Antibody Fv design against ribosomal protein uL10

The target is large ribosomal subunit protein uL10 from the Terrabacteria group.

Target sequence: MSREQTLSVKQEEVDALVGRMKDAKAVLVAEYRGLTVLKTEELRRLLRKEGCELIVAKNNISRRAAQACGFGAIDQDLKGPNGIIVSRKDPIVGARILNDFIRKNVKLVIKSGVVDGDYYNPAQIKMIATMPPKPVLLAMLASQLYAPLSALAYGLDQIANQKQ

Starting Fv, numbered sequentially along each chain: VH: DVQLKQSGPGLVQPSQSLSITCTVSGFSLSLGTIHWVRQSPGKGLEWLGVIEKDGSTLYNAAFISRLTISKDNSKSQVFFKMNSLQANDTGIYYCGRRSFLIGIPYWGQGTSVTVSS VL: DIQMTQTTSSLSASLGDRVTISCRASQDIGNSLNWYQQKPDGTVKLLIYYASMLQSGVPSRFSGSGSGTDYSLTISNLEQEDIATYFCQQNYSRPVTFGGGTKLEIK

All structures here are predicted, and each effect comes from comparing computed interfaces rather than from measurement.

The heavy-chain T57D variant, built from the starting sequence, is predicted to bind neither more strongly nor more weakly. Neither threonine nor aspartate at this CDR-H2 position keeps a contact with the target, so the added negative charge has no evident partner. Heavy-chain L101 picks up a contact with target V136, but the substitution is not kept.

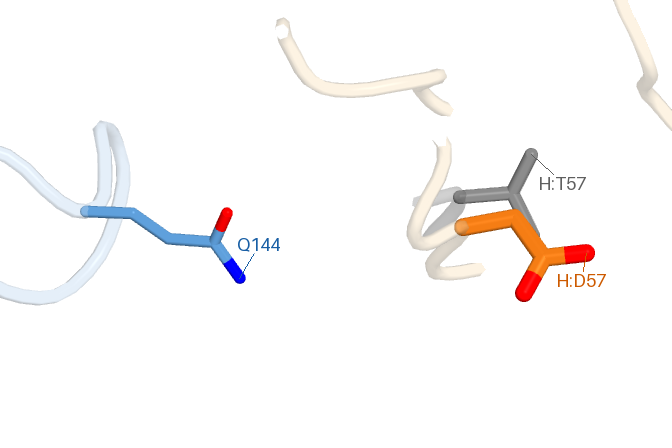
Heavy-chain T57D near target Q144, with the old side chain in gray, the new one in orange and target residues in blue. Only one of the repeated predictions is pictured each time, with dashes for its possible hydrogen bonds; the text counts only contacts that most of the models share.

Should the binder carry heavy-chain T57R instead, its predicted affinity holds steady. Arginine also finds no lasting partner, although the pose moves and light-chain Y92 gains a contact with target K134. Position 57 appears indifferent to either charge, and threonine stays.

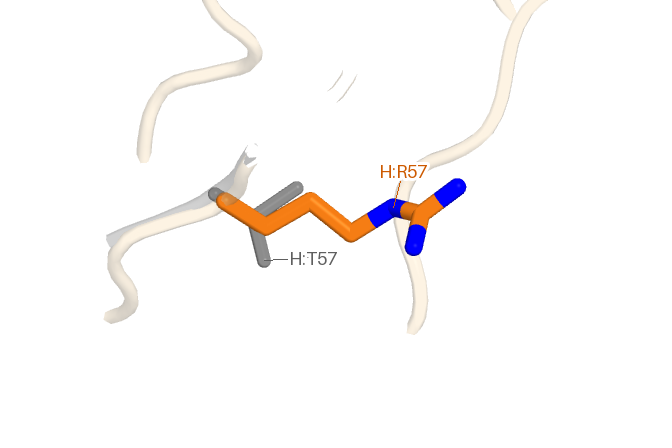
Heavy-chain T57R, with the old binder laid onto the new pose and no target residue close enough to draw.

For light-chain Q55K, the predicted effect on binding is strongly unfavorable. The CDR-L2 glutamine only grazes target Q124, yet with lysine there the complex can no longer be modelled reliably. So slight a contact does not explain so large a loss. Glutamine is retained.

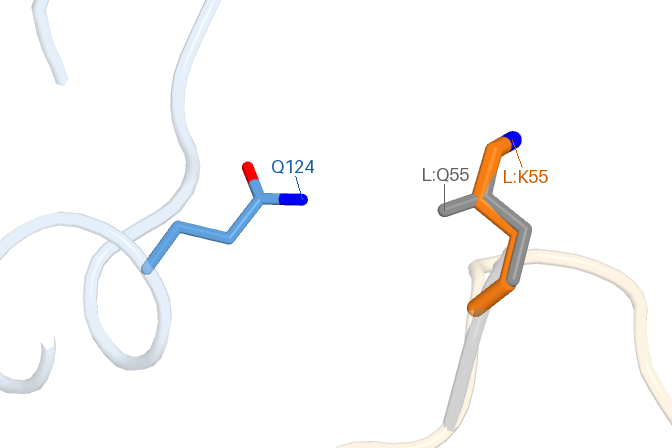
Light-chain Q55K near target Q124, with the variant laid onto the earlier design's pose.

The heavy-chain F100L variant shows improved predicted binding. In CDR-H3, phenylalanine lies against target P91, I92, D116, A139 and M140 and makes a backbone hydrogen bond to Y120. Leucine keeps that bond and sits against P91, D116 and M131. As the pose adjusts, heavy-chain S99 and the backbone of L101 both gain hydrogen bonds to target Y120, and L101 also rests against it. Heavy-chain L101 and light-chain Y50 lose contact with target M131, and light-chain Y49 with M127. The smaller hydrophobic side chain may let the loop settle more closely along the Y120 strand. This variant becomes the parent sequence.

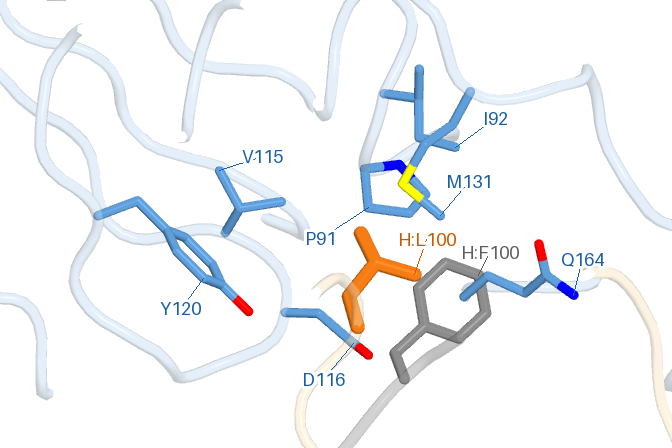
Heavy-chain F100L among target P91, I92, V115, D116, Y120, M131 and Q164.

The light-chain M53R variant is predicted to be a weaker binder than the parent sequence. Both side chains at this CDR-L2 position touch target M127, but with arginine the binder shifts. Light-chain Y50 loses its contact with M127 and its hydrogen bond to T130, and heavy-chain K53 no longer lies against target D116. A charged group probably suits this nonpolar helix surface less well than methionine, which stays.

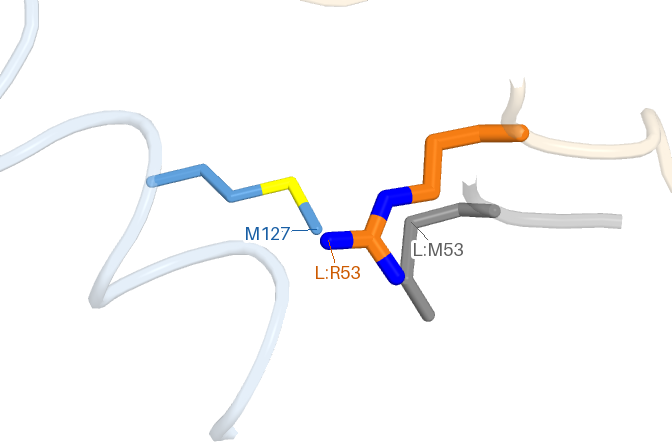
Light-chain M53R beside target M127.

With light-chain Y49F, predicted affinity falls sharply. This framework tyrosine hydrogen bonds to target Q124, and the phenylalanine variant yields no dependable model of the complex. Since only the hydroxyl is removed, that bond is likely an important anchor on the helix. Tyrosine is kept.

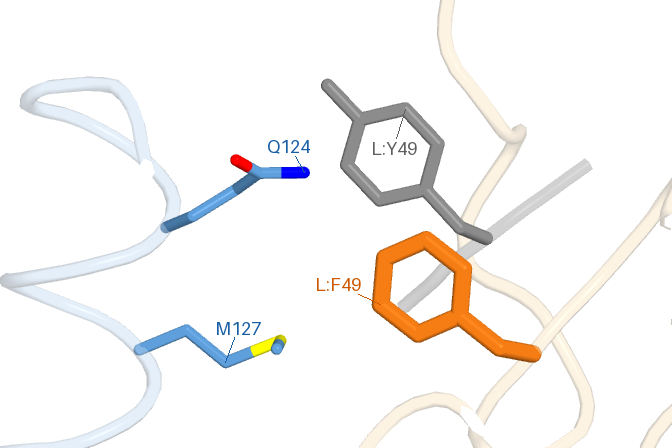
Light-chain Y49F beside target Q124 and M127.

Light-chain S93N has essentially no effect on predicted binding. The CDR-L3 serine has no persistent target contact, and asparagine only brushes target P135 in a shifted pose. Exchanging small polar residues at the rim seems to offer little, and the parent sequence stands.

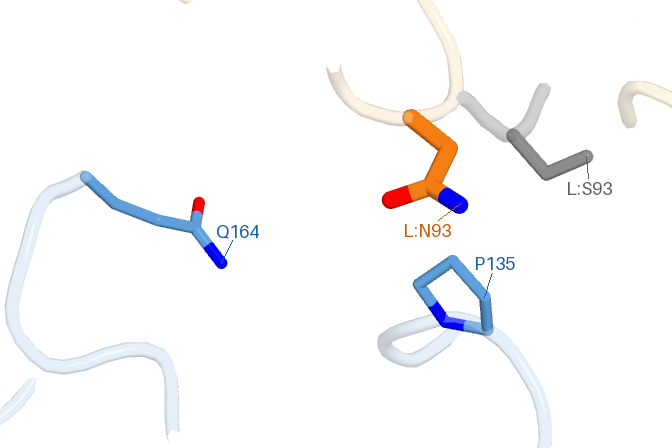
Light-chain S93N near target P135 and Q164.

The heavy-chain S56I variant shows unchanged binding in the prediction. Neither residue engages the target from this CDR-H2 position, so the added hydrophobic bulk has no target surface to cover. The pose moves, bringing light-chain R94 against target M140 while heavy-chain K53 loses its packing against D116. The substitution is dropped.

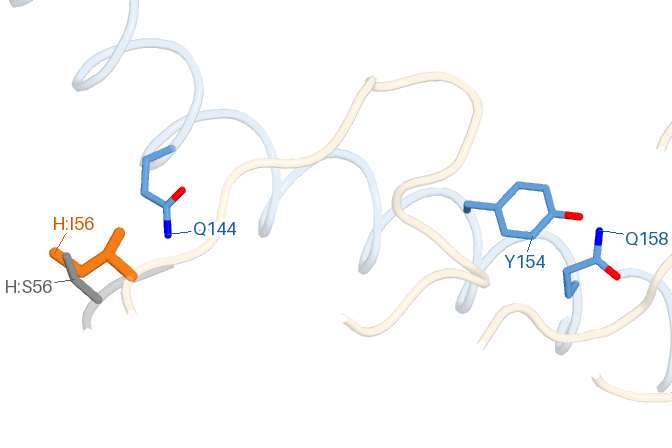
Heavy-chain S56I with target Q144, Y154 and Q158.

Built from the same parent sequence, the light-chain Y50L variant is predicted to be a much weaker binder. The CDR-L2 tyrosine rests against target M127 and hydrogen bonds to T130, whereas with leucine no reliable binding mode emerges. Leucine is hydrophobic but has neither the flat ring nor the hydroxyl, and either may be needed on this helix. Tyrosine remains.

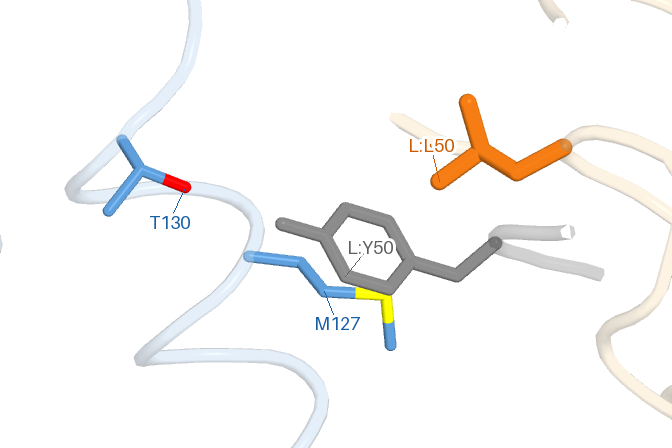
Light-chain Y50L beside target M127 and T130.

Should the binder carry heavy-chain G32K, its affinity is expected to rise. Glycine at this CDR-H1 position makes no steady contact, while lysine reaches the target to form a salt bridge with D118 and a hydrogen bond to the backbone of G117. The pose shifts and heavy-chain S99 gives up its own hydrogen bond to D118. A long, positive side chain appears to serve this acidic stretch better, and G32K joins F100L in the parent sequence.

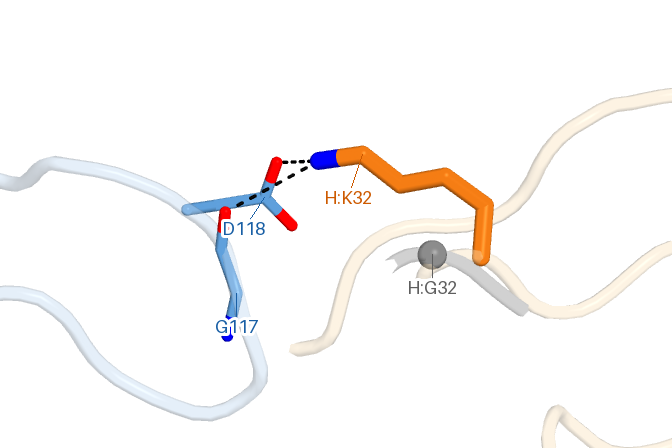
Heavy-chain G32K beside target G117 and D118.

For heavy-chain L31H/K53N, the predicted effect is neutral. In CDR-H1, leucine grazes target D116, and histidine makes similarly faint contacts with C69, G70, D116 and G117. In CDR-H2, asparagine loses the salt bridge that lysine makes with D116, while heavy-chain S99 regains its bond to target D118 in an altered pose. Gains and losses may cancel, but the two substitutions cannot be judged separately. Neither is carried forward.

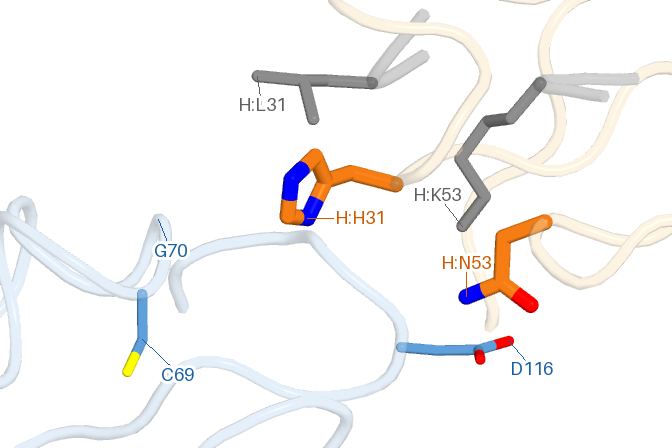
Heavy-chain L31H/K53N with target C69, G70 and D116.

The variant combining heavy-chain K53R with light-chain V96L shows improved modelled binding. Arginine preserves the salt bridge to target D116 and adds packing against D116 and G117, as its broad guanidinium group is well shaped to do. Neither valine nor leucine at light-chain 96, in CDR-L3, holds a target contact. The new pose also brings heavy-chain E52 close to D116, a potentially repulsive pairing. The direct contacts involve arginine, but leucine could act through the pose, so the gain belongs to the pair. Both enter the parent sequence.

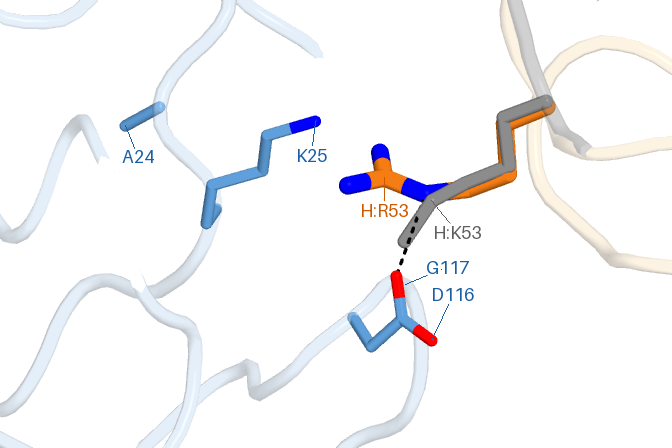
Heavy-chain K53R with target A24, K25, D116 and G117, the old binder laid onto the new pose.

The heavy-chain L58D variant is predicted to bind about as well as the new parent sequence. The CDR-H2 leucine lies against target Q144, whereas aspartate only skims K163 and forms no salt bridge. The pose moves and heavy-chain S99 again bonds to target D118. The Q144 contact appears dispensable, but with nothing gained, leucine stays.

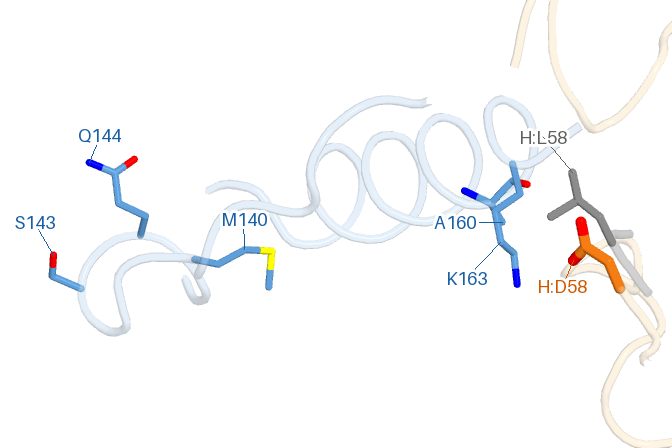
Heavy-chain L58D with target M140, S143, Q144, A160 and K163.

With light-chain Y92F, predicted affinity holds steady. Both rings at this CDR-L3 position sit against target P132, which suggests that the hydroxyl contributes little here, in contrast to light-chain Y49. The parent sequence is unchanged.

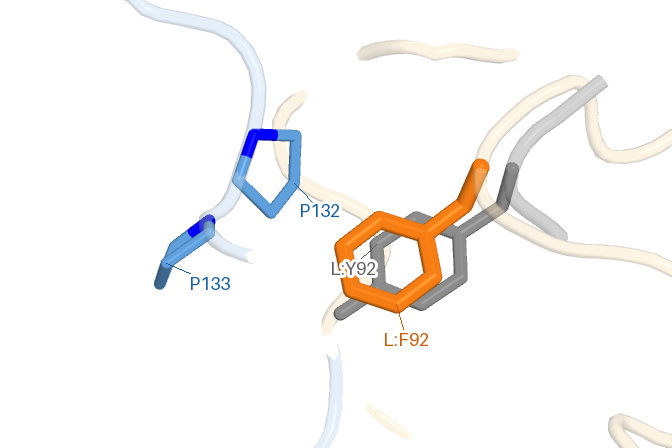
Light-chain Y92F beside target P132 and P133.

For light-chain Y50G, the computed effect is unfavorable. Glycine scarcely reaches target M127 and loses the hydrogen bond to T130, again suggesting that this site favors the full tyrosine side chain. The loss is milder than with leucine, perhaps because a gap is easier to accommodate than a misfitting branch, though the parent sequences also differ. Tyrosine is kept.

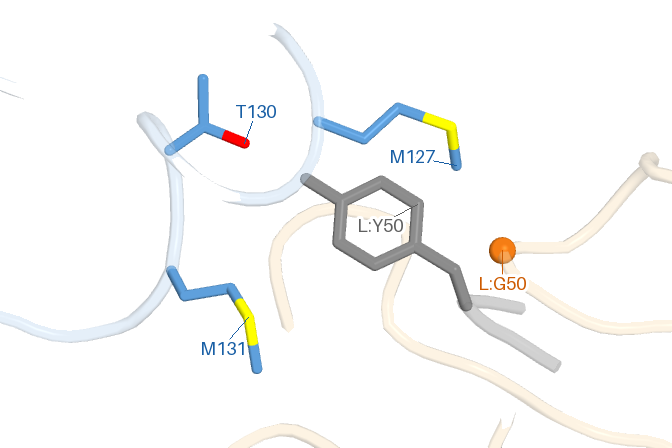
Light-chain Y50G with target M127, T130 and M131.

The heavy-chain I102A variant shows reduced predicted binding. The CDR-H3 isoleucine leans on target Y120, while alanine makes no lasting contact and the pose shifts. A methyl group is probably too short to reach the aromatic ring, and isoleucine is retained.

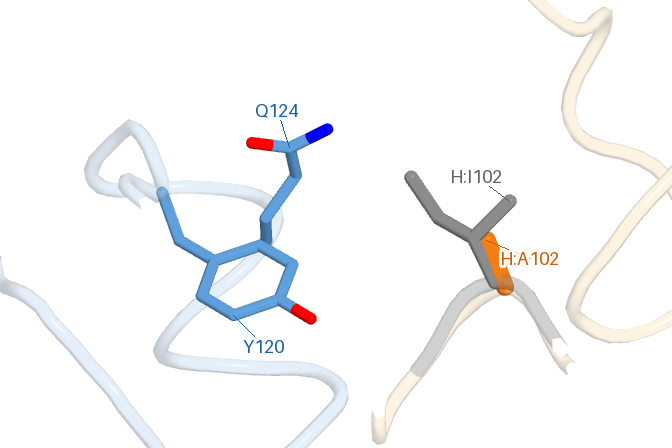
Heavy-chain I102A near target Y120 and Q124.

The heavy-chain K32Y variant is predicted to be a far weaker binder. Tyrosine still hydrogen bonds to the backbone of target G117 and lies against G117 and D118, but the salt bridge is gone. In the shifted pose, heavy-chain S99 recovers its bond to D118 and E52 moves away from target D116, yet neither compensates. Positive charge seems to be what this position contributes, and the bulky ring may add a penalty of its own. Lysine stays.

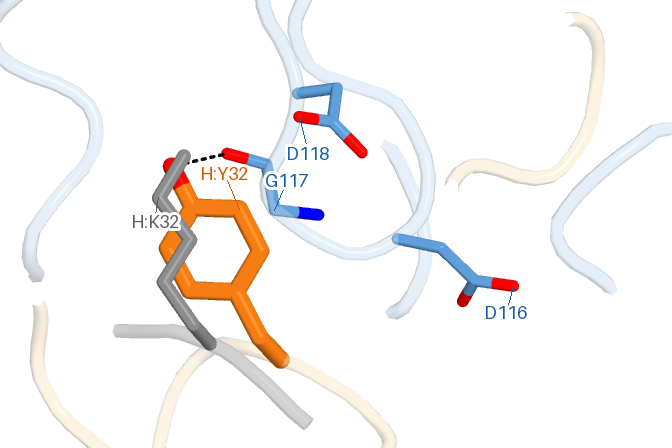
Heavy-chain K32Y beside target D116, G117 and D118.

The best design carries heavy-chain G32K/K53R/F100L and light-chain V96L. It is predicted to bind far better than the starting Fv, and its interface is modelled with confidence.

Final sequence: VH: DVQLKQSGPGLVQPSQSLSITCTVSGFSLSLKTIHWVRQSPGKGLEWLGVIERDGSTLYNAAFISRLTISKDNSKSQVFFKMNSLQANDTGIYYCGRRSLLIGIPYWGQGTSVTVSS VL: DIQMTQTTSSLSASLGDRVTISCRASQDIGNSLNWYQQKPDGTVKLLIYYASMLQSGVPSRFSGSGSGTDYSLTISNLEQEDIATYFCQQNYSRPLTFGGGTKLEIK

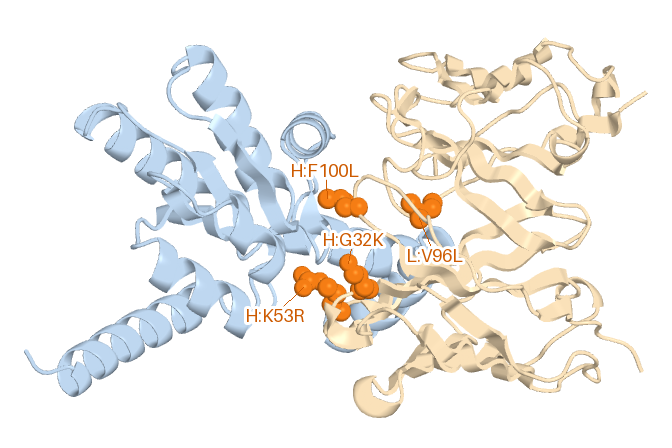
The final complex, with the target in pale blue, the binder in pale orange and side chains that differ from the start as orange spheres.

Against this target, the predictions favor positive side chains facing the acidic D116–D118 stretch, most clearly lysine at heavy-chain 32. Arginine at heavy-chain 53 also fits, though its benefit is seen only together with light-chain L96. In CDR-H3 they favor aliphatic side chains: L100 against target I92 and M131, L101 against Y120, Q124, M127 and I128, and I102 against Y120, with the backbones of L100 and L101 hydrogen bonding to Y120. Along the target helix bearing Q124, M127 and T130, they favor tyrosines at light-chain 49 and 50 and methionine at 53.

The changes they disfavor are removing either of those tyrosines, placing positive charge at light-chain 53 or 55, shortening heavy-chain I102 and exchanging heavy-chain K32 for an aromatic ring. Heavy-chain 56 to 58 and light-chain 92 and 93 tolerate the substitutions tried but offer no predicted gain.